Engineer: The target is the bacterial ferric uptake regulation protein.

Target sequence: MHCRRAGKQGPFWPSTGCGERMTAPRKAIFQTLQAMDGHPTVDEIFSRLRSQFPGIGLATVYRNLELLRNNGHVLAFDSGDGKLRYELRERADRPGHHHHLVCRNCHEVVDYMNFEQQELDLVKKLENHLITKYQYQIVDHDFTFYGLCPKCIKSNA

Starting binder: SLLRELKRLARRLGIKARPLVKIPKGERDPAQPVALAQDFGEDIARNLVRRARRSKSRRERRRLRRKARRVYREANRKGYEEWKRRLRAAQ

Folding the sequences together gives this model.
Amino acid sequence: MHCRRAGKQGPFWPSTGCGERMTAPRKAIFQTLQAMDGHPTVDEIFSRLRSQFPGIGLATVYRNLELLRNNGHVLAFDSGDGKLRYELRERADRPGHHHHLVCRNCHEVVDYMNFEQQELDLVKKLENHLITKYQYQIVDHDFTFYGLCPKCIKSNA
Amino acid sequence: SLLRELKRLARRLGIKARPLVKIPKGERDPAQPVALAQDFGEDIARNLVRRARRSKSRRERRRLRRKARRVYREANRKGYEEWKRRLRAAQ
């Protein structure tokens, strides 16, 4: 315990950004992510939170997303446009949520749920090869494929 | 810019603000520069509250806490307006 804290209701005890508790803003962000589909950016999360909590600041959202990432509650993923996208770890642990299709042009992210035996066998073979070559203990994997979504194929960029 | 304005305020107040937000690199994210500026303003407000806590004068404590709230509210308001501008420019 590196932070000391008086009770929240103490009028003269300042609130500190210790980061070890589920504060009201952090709970709100967590609940907002639970309600959102897809992999929202900070702008999308902030827009949703601002409608419910008009006084919330963007710094508060960033700070709490970083804390949720460091505590393992939220995963962050760069879709290639310089913006991080977020998802709850509890949702990412569901089958198929580790598998993404990303559009290189519009950065749309799609989860795909393909568990065909051939794909599972290929992943297993790859994992075994990597264990042998690099002497790792493999605990998890993510697959992301990059391409163009149907809309961007049509735009003839 | 809001950050530059807040840095000048910190110097006038004798505050060495230490932002808590670590934002990944990316100039195309309209949220990033706004979050940095607001974090700086929030740190100024936190420093003013800490200064108030150490003050023995009830009047001075109230003054410093009021000032901290004003700094926080202005950074929030100006940051939101700037975020809206940057969001439109990124489209």

Analyst: Every structure and binding change here is a computational prediction rather than an observation.

Engineer: Would Lys25→Glu + Gln38→Lys be worth keeping in the binder?

Analyst: No, predicted binding falls sharply, and no reliable complex emerges. Loop residue Lys25 has no lasting target contact, whereas Gln38, in helix 2, hydrogen-bonds to the backbone of target Leu58 and Ala59. Lysine may suit that site poorly, though the changes are not separated.

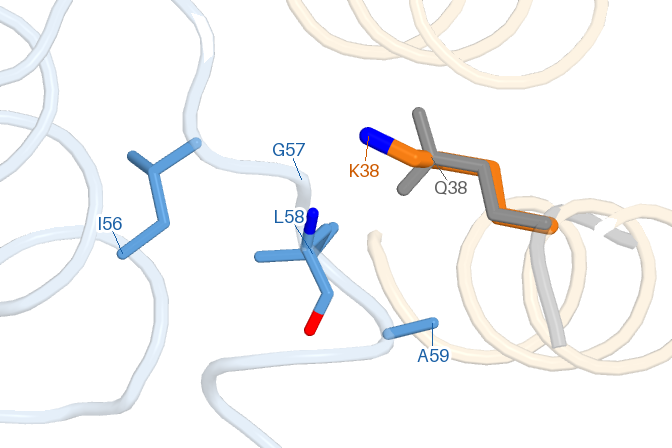
Gln38→Lys overlaid on the parent's pose near target Leu58 and Ala59, with the old side chain gray, the new orange and target residues blue. These views use one predicted model apiece and draw its polar contacts as dashes; some don't hold up in repeat predictions, and the text doesn't count them.

Engineer: Does Leu87→Pro damage the interface?

Analyst: No, binding likely holds. Leu87, late in helix 3, only grazes target Asp43. Proline gives that up, while binder Arg86 settles against Asp43. A helix-breaking residue may be tolerable so near the chain's end. The parent stays.

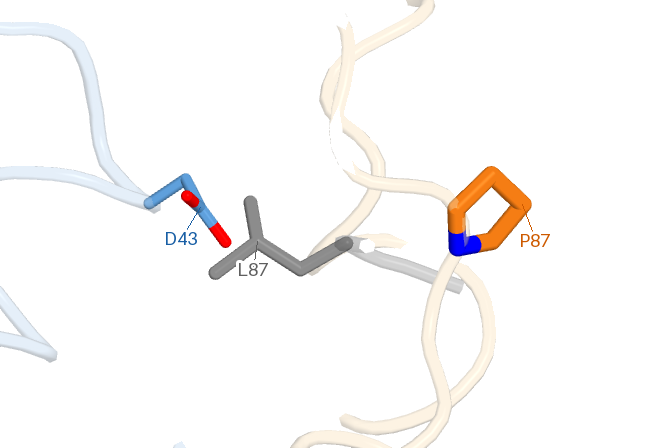
Leu87→Pro beside target Asp43.

Engineer: Can I order Tyr80→Arg without losing binding?

Analyst: No, a large drop is predicted, with no dependable pose. Tyr80, in helix 3, rests against target Phe46 and Arg50. Arginine removes the aromatic ring and would bring positive charge near Arg50, either of which could explain the loss.

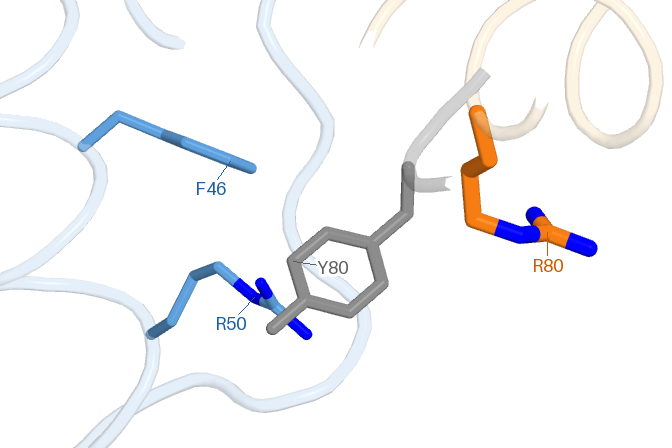
Tyr80→Arg with target Phe46 and Arg50.

Engineer: Is Ile23→Tyr + Trp83→Phe worth adopting?

Analyst: No, predicted binding declines. Loop position 23 touches target Tyr62 either way. In helix 3, Trp83 hydrogen-bonds to target Asp43 and lies against Phe46 and Leu58. Phenylalanine, smaller and lacking a ring NH, loses that bond and the Phe46 contact, and the binder shifts. That is a plausible cause, but Tyr23 may contribute.

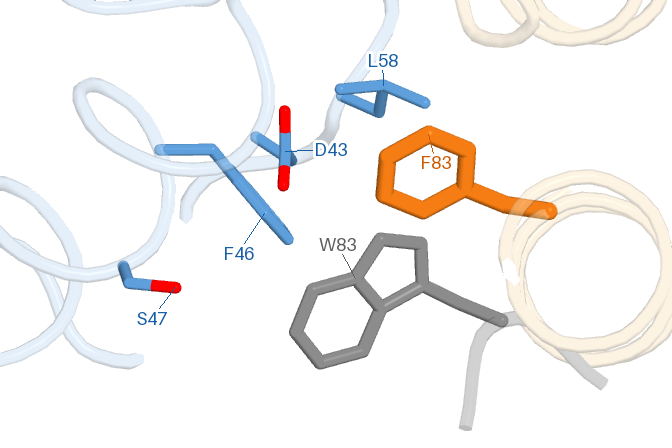
Trp83→Phe among target Asp43, Phe46, Ser47 and Leu58.

Engineer: Would Val49→Met + Trp83→His harm the interface?

Analyst: Yes, binding likely suffers badly, and no credible complex forms. Val49, in helix 2, touches target Pro14 in the parent. Histidine can donate a hydrogen bond but offers much less nonpolar surface than tryptophan. I suspect position 83 needs the larger ring, although neither replacement is tried alone.

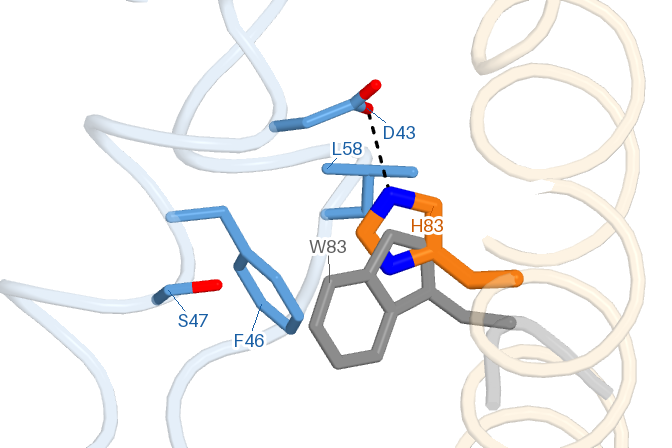
Trp83→His among target Asp43, Phe46, Ser47 and Leu58.

Engineer: Is it safe to order Arg65→Met + Tyr80→Trp?

Analyst: No, predicted binding drops steeply, again without a trustworthy pose. Arg65, in helix 3, makes no stable target contact, so suspicion falls on position 80. Tryptophan may fit poorly against target Phe46 and Arg50, suggesting that shape matters as well as aromaticity, though Met65 cannot be cleared.

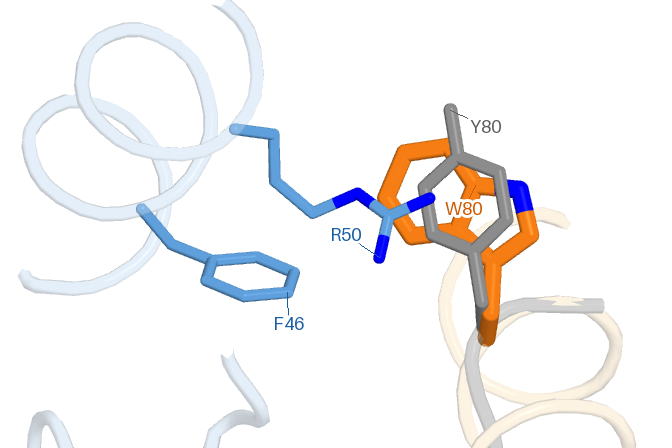
Tyr80→Trp with target Phe46 and Arg50.

Engineer: Would Val49→Ile be worth keeping?

Analyst: Not especially; predicted binding barely changes. Isoleucine loses valine's contact with target Pro14 at no evident cost, so that loop contact looks dispensable. The starting design remains the parent.

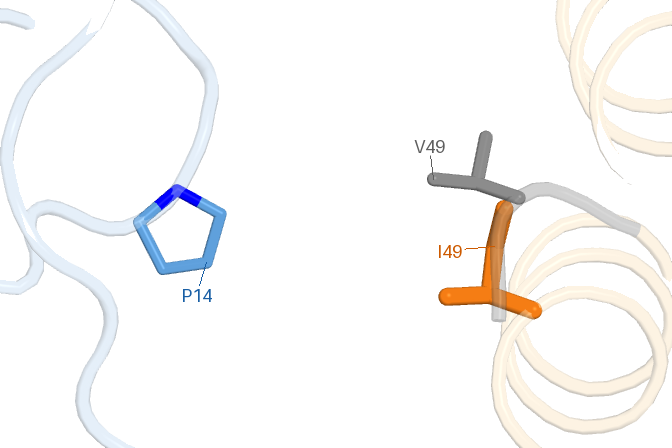
Val49→Ile near target Pro14.

Engineer: Can you tell me whether Glu27→Thr + Gln38→Glu damages the interface?

Analyst: No, it likely benefits binding, and becomes the parent. Glu38 retains the hydrogen bonds to the backbone of target Leu58 and Ala59 and adds packing against Gly57 and Leu58. These residues lie where a target helix begins, and exposed backbone NH groups there generally welcome negative charge, which would also fit the lysine result. Thr27, in the loop, merely brushes target Gly82, but its contribution is not isolated.

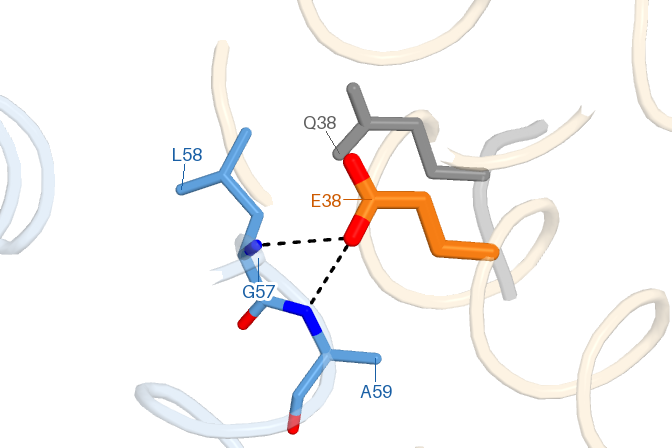
Gln38→Glu beside target Gly57, Leu58 and Ala59.

Engineer: Can I order Ala31→Gly + Gln32→Tyr without worry?

Analyst: Yes, binding should hold steady, though the parent stays. Both sit early in helix 2. Ala31 nestles against target Val42, Leu58 and Tyr62, and glycine, lacking its methyl, keeps only faint contact. Tyr32 leans on Tyr62 as glutamine does. A loss and a gain might cancel, or both could be neutral.

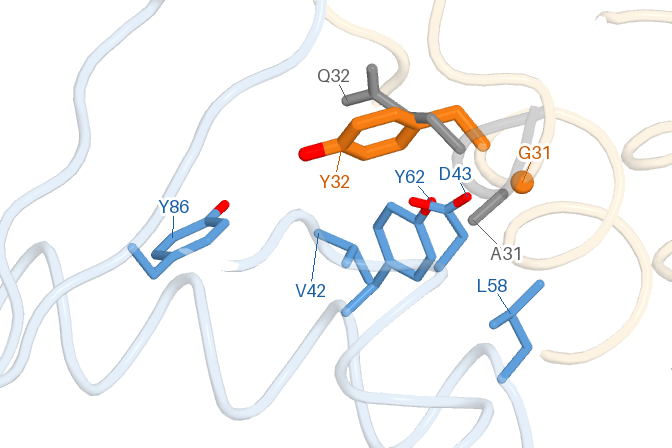
Ala31→Gly + Gln32→Tyr with target Val42, Leu58 and Tyr62.

Engineer: Is Pro30→Lys worth adopting?

Analyst: Not especially; computed binding is about the same. Loop residue Pro30 rests on target Asp43, while lysine finds no lasting partner. An opposite charge nearby does not guarantee a salt bridge.

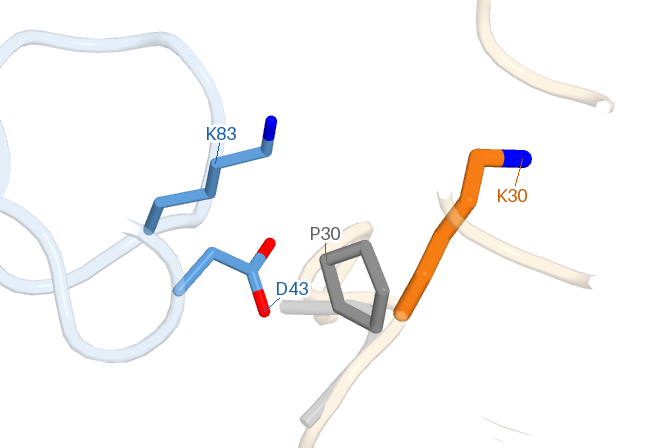
Pro30→Lys near target Asp43 and Lys83.

Engineer: Does Asp29→Ser hurt the interface?

Analyst: No, predicted binding improves, making this the new parent. Loop residue Asp29 hydrogen-bonds to target Tyr62 but sits close to the similarly negative target Asp43. Serine gives up the Tyr62 bond and hydrogen-bonds to Asp43 instead. This change comes alone, so it earns the credit, probably by replacing repulsion with attraction.

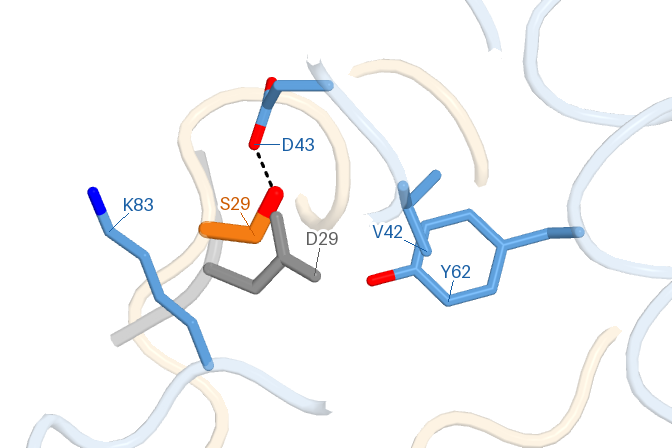
Asp29→Ser with target Asp43 and Tyr62.

Engineer: Could I order Val49→Asp + Arg69→Lys and keep binding?

Analyst: Yes, binding should be unchanged. Val49 touches target Pro11 in this parent, and aspartate hardly does. In helix 3, Lys69 lies against target Phe12 as arginine does, perhaps because both have long hydrocarbon stems. Neither change carries forward.

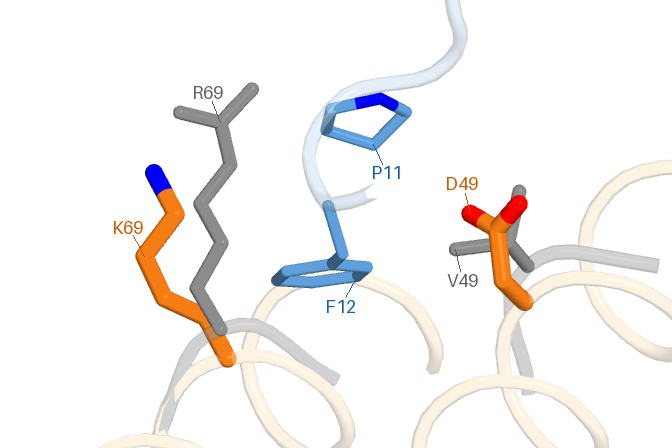
Val49→Asp + Arg69→Lys near target Pro11 and Phe12.

Engineer: Would Ala31→Ser + Val49→Ala be worth keeping?

Analyst: Not especially; predicted binding hardly moves. Ser31 adds side-chain hydrogen bonds to target Asp43 and Tyr62, but binder Ser29 switches from Asp43 to Tyr62, so the bonding may largely be redistributed. Ala49 loses target Pro11, again suggesting that position matters little.

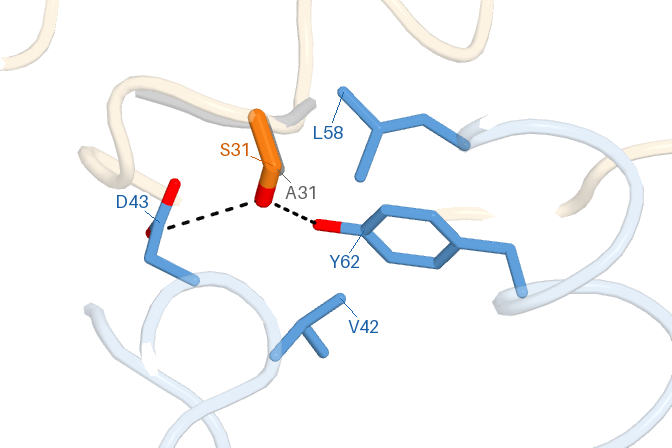
Ala31→Ser among target Val42, Asp43, Leu58 and Tyr62.

Engineer: Would Thr27→Asp + Gln32→Tyr damage the interface?

Analyst: No, it likely strengthens binding, and becomes the parent. Where threonine only skims target Gly82, Asp27 packs against target Tyr62 and Leu84, hydrogen-bonding to the former and to the latter's backbone. Tyr32 turns a faint Tyr62 contact into packing and a hydrogen bond from its own backbone. Enclosing Tyr62 may be the benefit, but Tyr32 earlier brings no net gain alongside Gly31, so the credit stays with the pair.

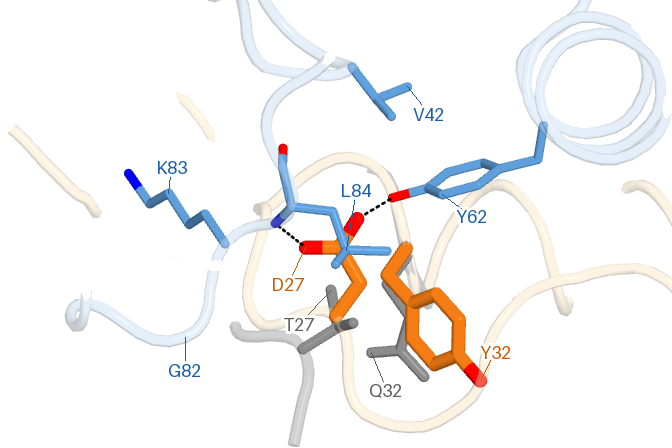
Thr27→Asp + Gln32→Tyr around target Tyr62, Gly82 and Leu84.

Engineer: Can I order Val34→Leu + Glu42→Asp without losing binding?

Analyst: No, binding likely drops. Both helix 2 positions keep their partners: Leu34 touches target Leu58, and Asp42 forms a salt bridge with target Arg63. However, the binder loop loses Ile23's packing and Asp27's hydrogen bond with target Tyr62, plus Arg28's packing on target Gly82. The bulkier leucine or shorter acid may nudge the binder; the contacts do not say which.

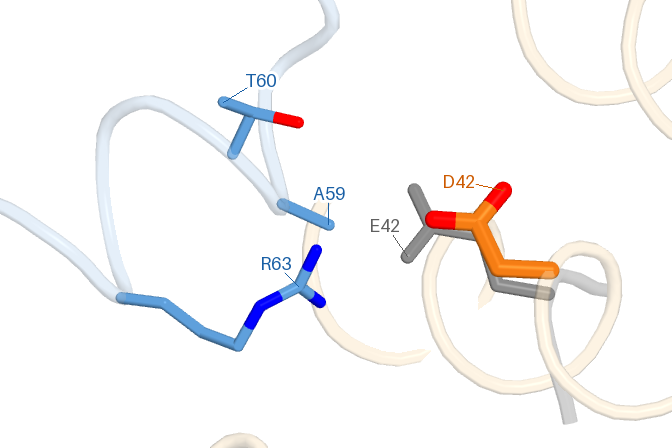
Glu42→Asp near target Arg63.

Engineer: Is Glu38→Asp + Tyr72→Leu worth adopting?

Analyst: Not especially; predicted binding stays level. Asp38 preserves the hydrogen bonds to the backbone of target Leu58 and Ala59, so either acid seems to serve. Leu72, in helix 3, loses tyrosine's contact with target Phe12 with no apparent penalty. The parent stays.

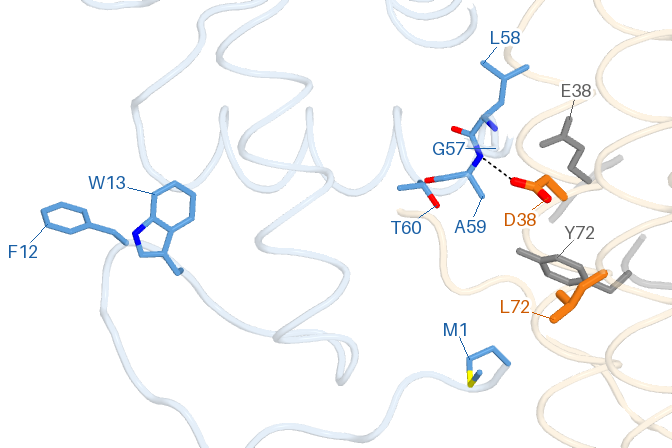
Glu38→Asp + Tyr72→Leu with target Phe12, Gly57, Leu58 and Ala59.

Engineer: Does Asp27→Asn + Arg65→Glu harm the interface?

Analyst: No, binding likely holds, and the parent is retained. Asn27 loses aspartate's contacts with target Tyr62 and Leu84, and Glu65 loses a marginal one with target Phe12. Meanwhile binder Lys22 hydrogen-bonds through its backbone to Tyr62, and binder Tyr32 reaches target Val42 and Tyr86. These may compensate, so Asp27 does not look essential.

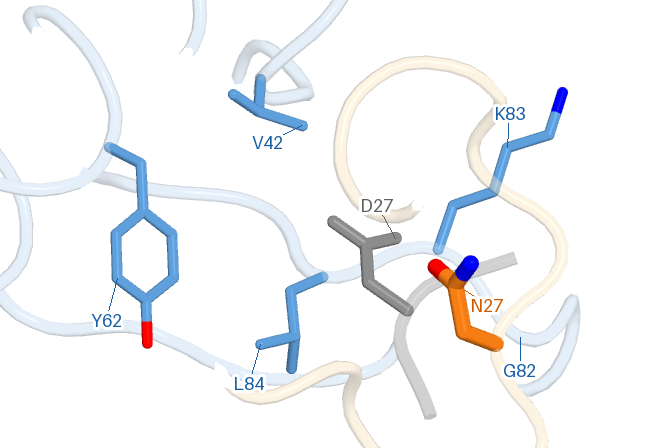
Asp27→Asn near target Tyr62, Gly82 and Leu84.

Engineer: Which design is best overall?

Analyst: The one carrying Glu27→Asp + Asp29→Ser + Gln32→Tyr + Gln38→Glu. It is predicted to bind far better than the start, with a confidently modelled interface.

Final binder: SLLRELKRLARRLGIKARPLVKIPKGDRSPAYPVALAEDFGEDIARNLVRRARRSKSRRERRRLRRKARRVYREANRKGYEEWKRRLRAAQ

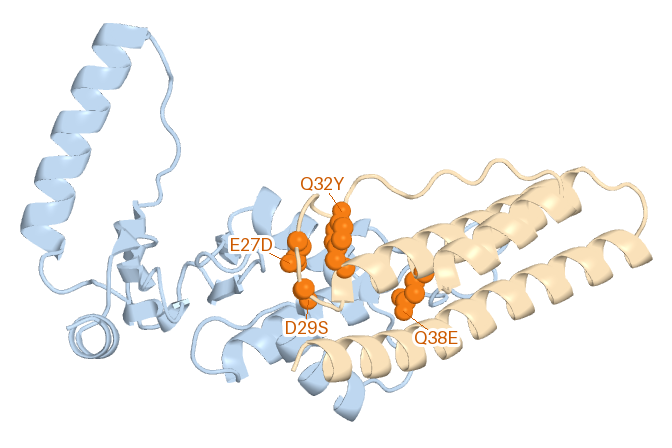
The final complex, with the target pale blue, the binder pale orange and side chains differing from the start as orange spheres.

Engineer: What does this target want from a binder?

Analyst: The predictions favor binder Tyr80 against target Phe46 and Arg50, and Trp83 spanning target Asp43, Phe46 and Leu58. They favor an acid at binder position 38 for the backbone of target Leu58 and Ala59, and a small neutral hydrogen-bond donor at 29 facing target Asp43. Binder Asp27 and Tyr32 together suit target Tyr62, while binder Asp39 and Glu42 pair with target Arg63. Binder positions 30, 49, 69, 72 and 87 look tolerant.

They argue against negative charge at 29 and against replacing Tyr80 or Trp83. Lysine at 38, and Leu34 together with Asp42, also look unfavorable, though apart from Asp29→Ser and Tyr80→Arg, these warnings rest on paired changes.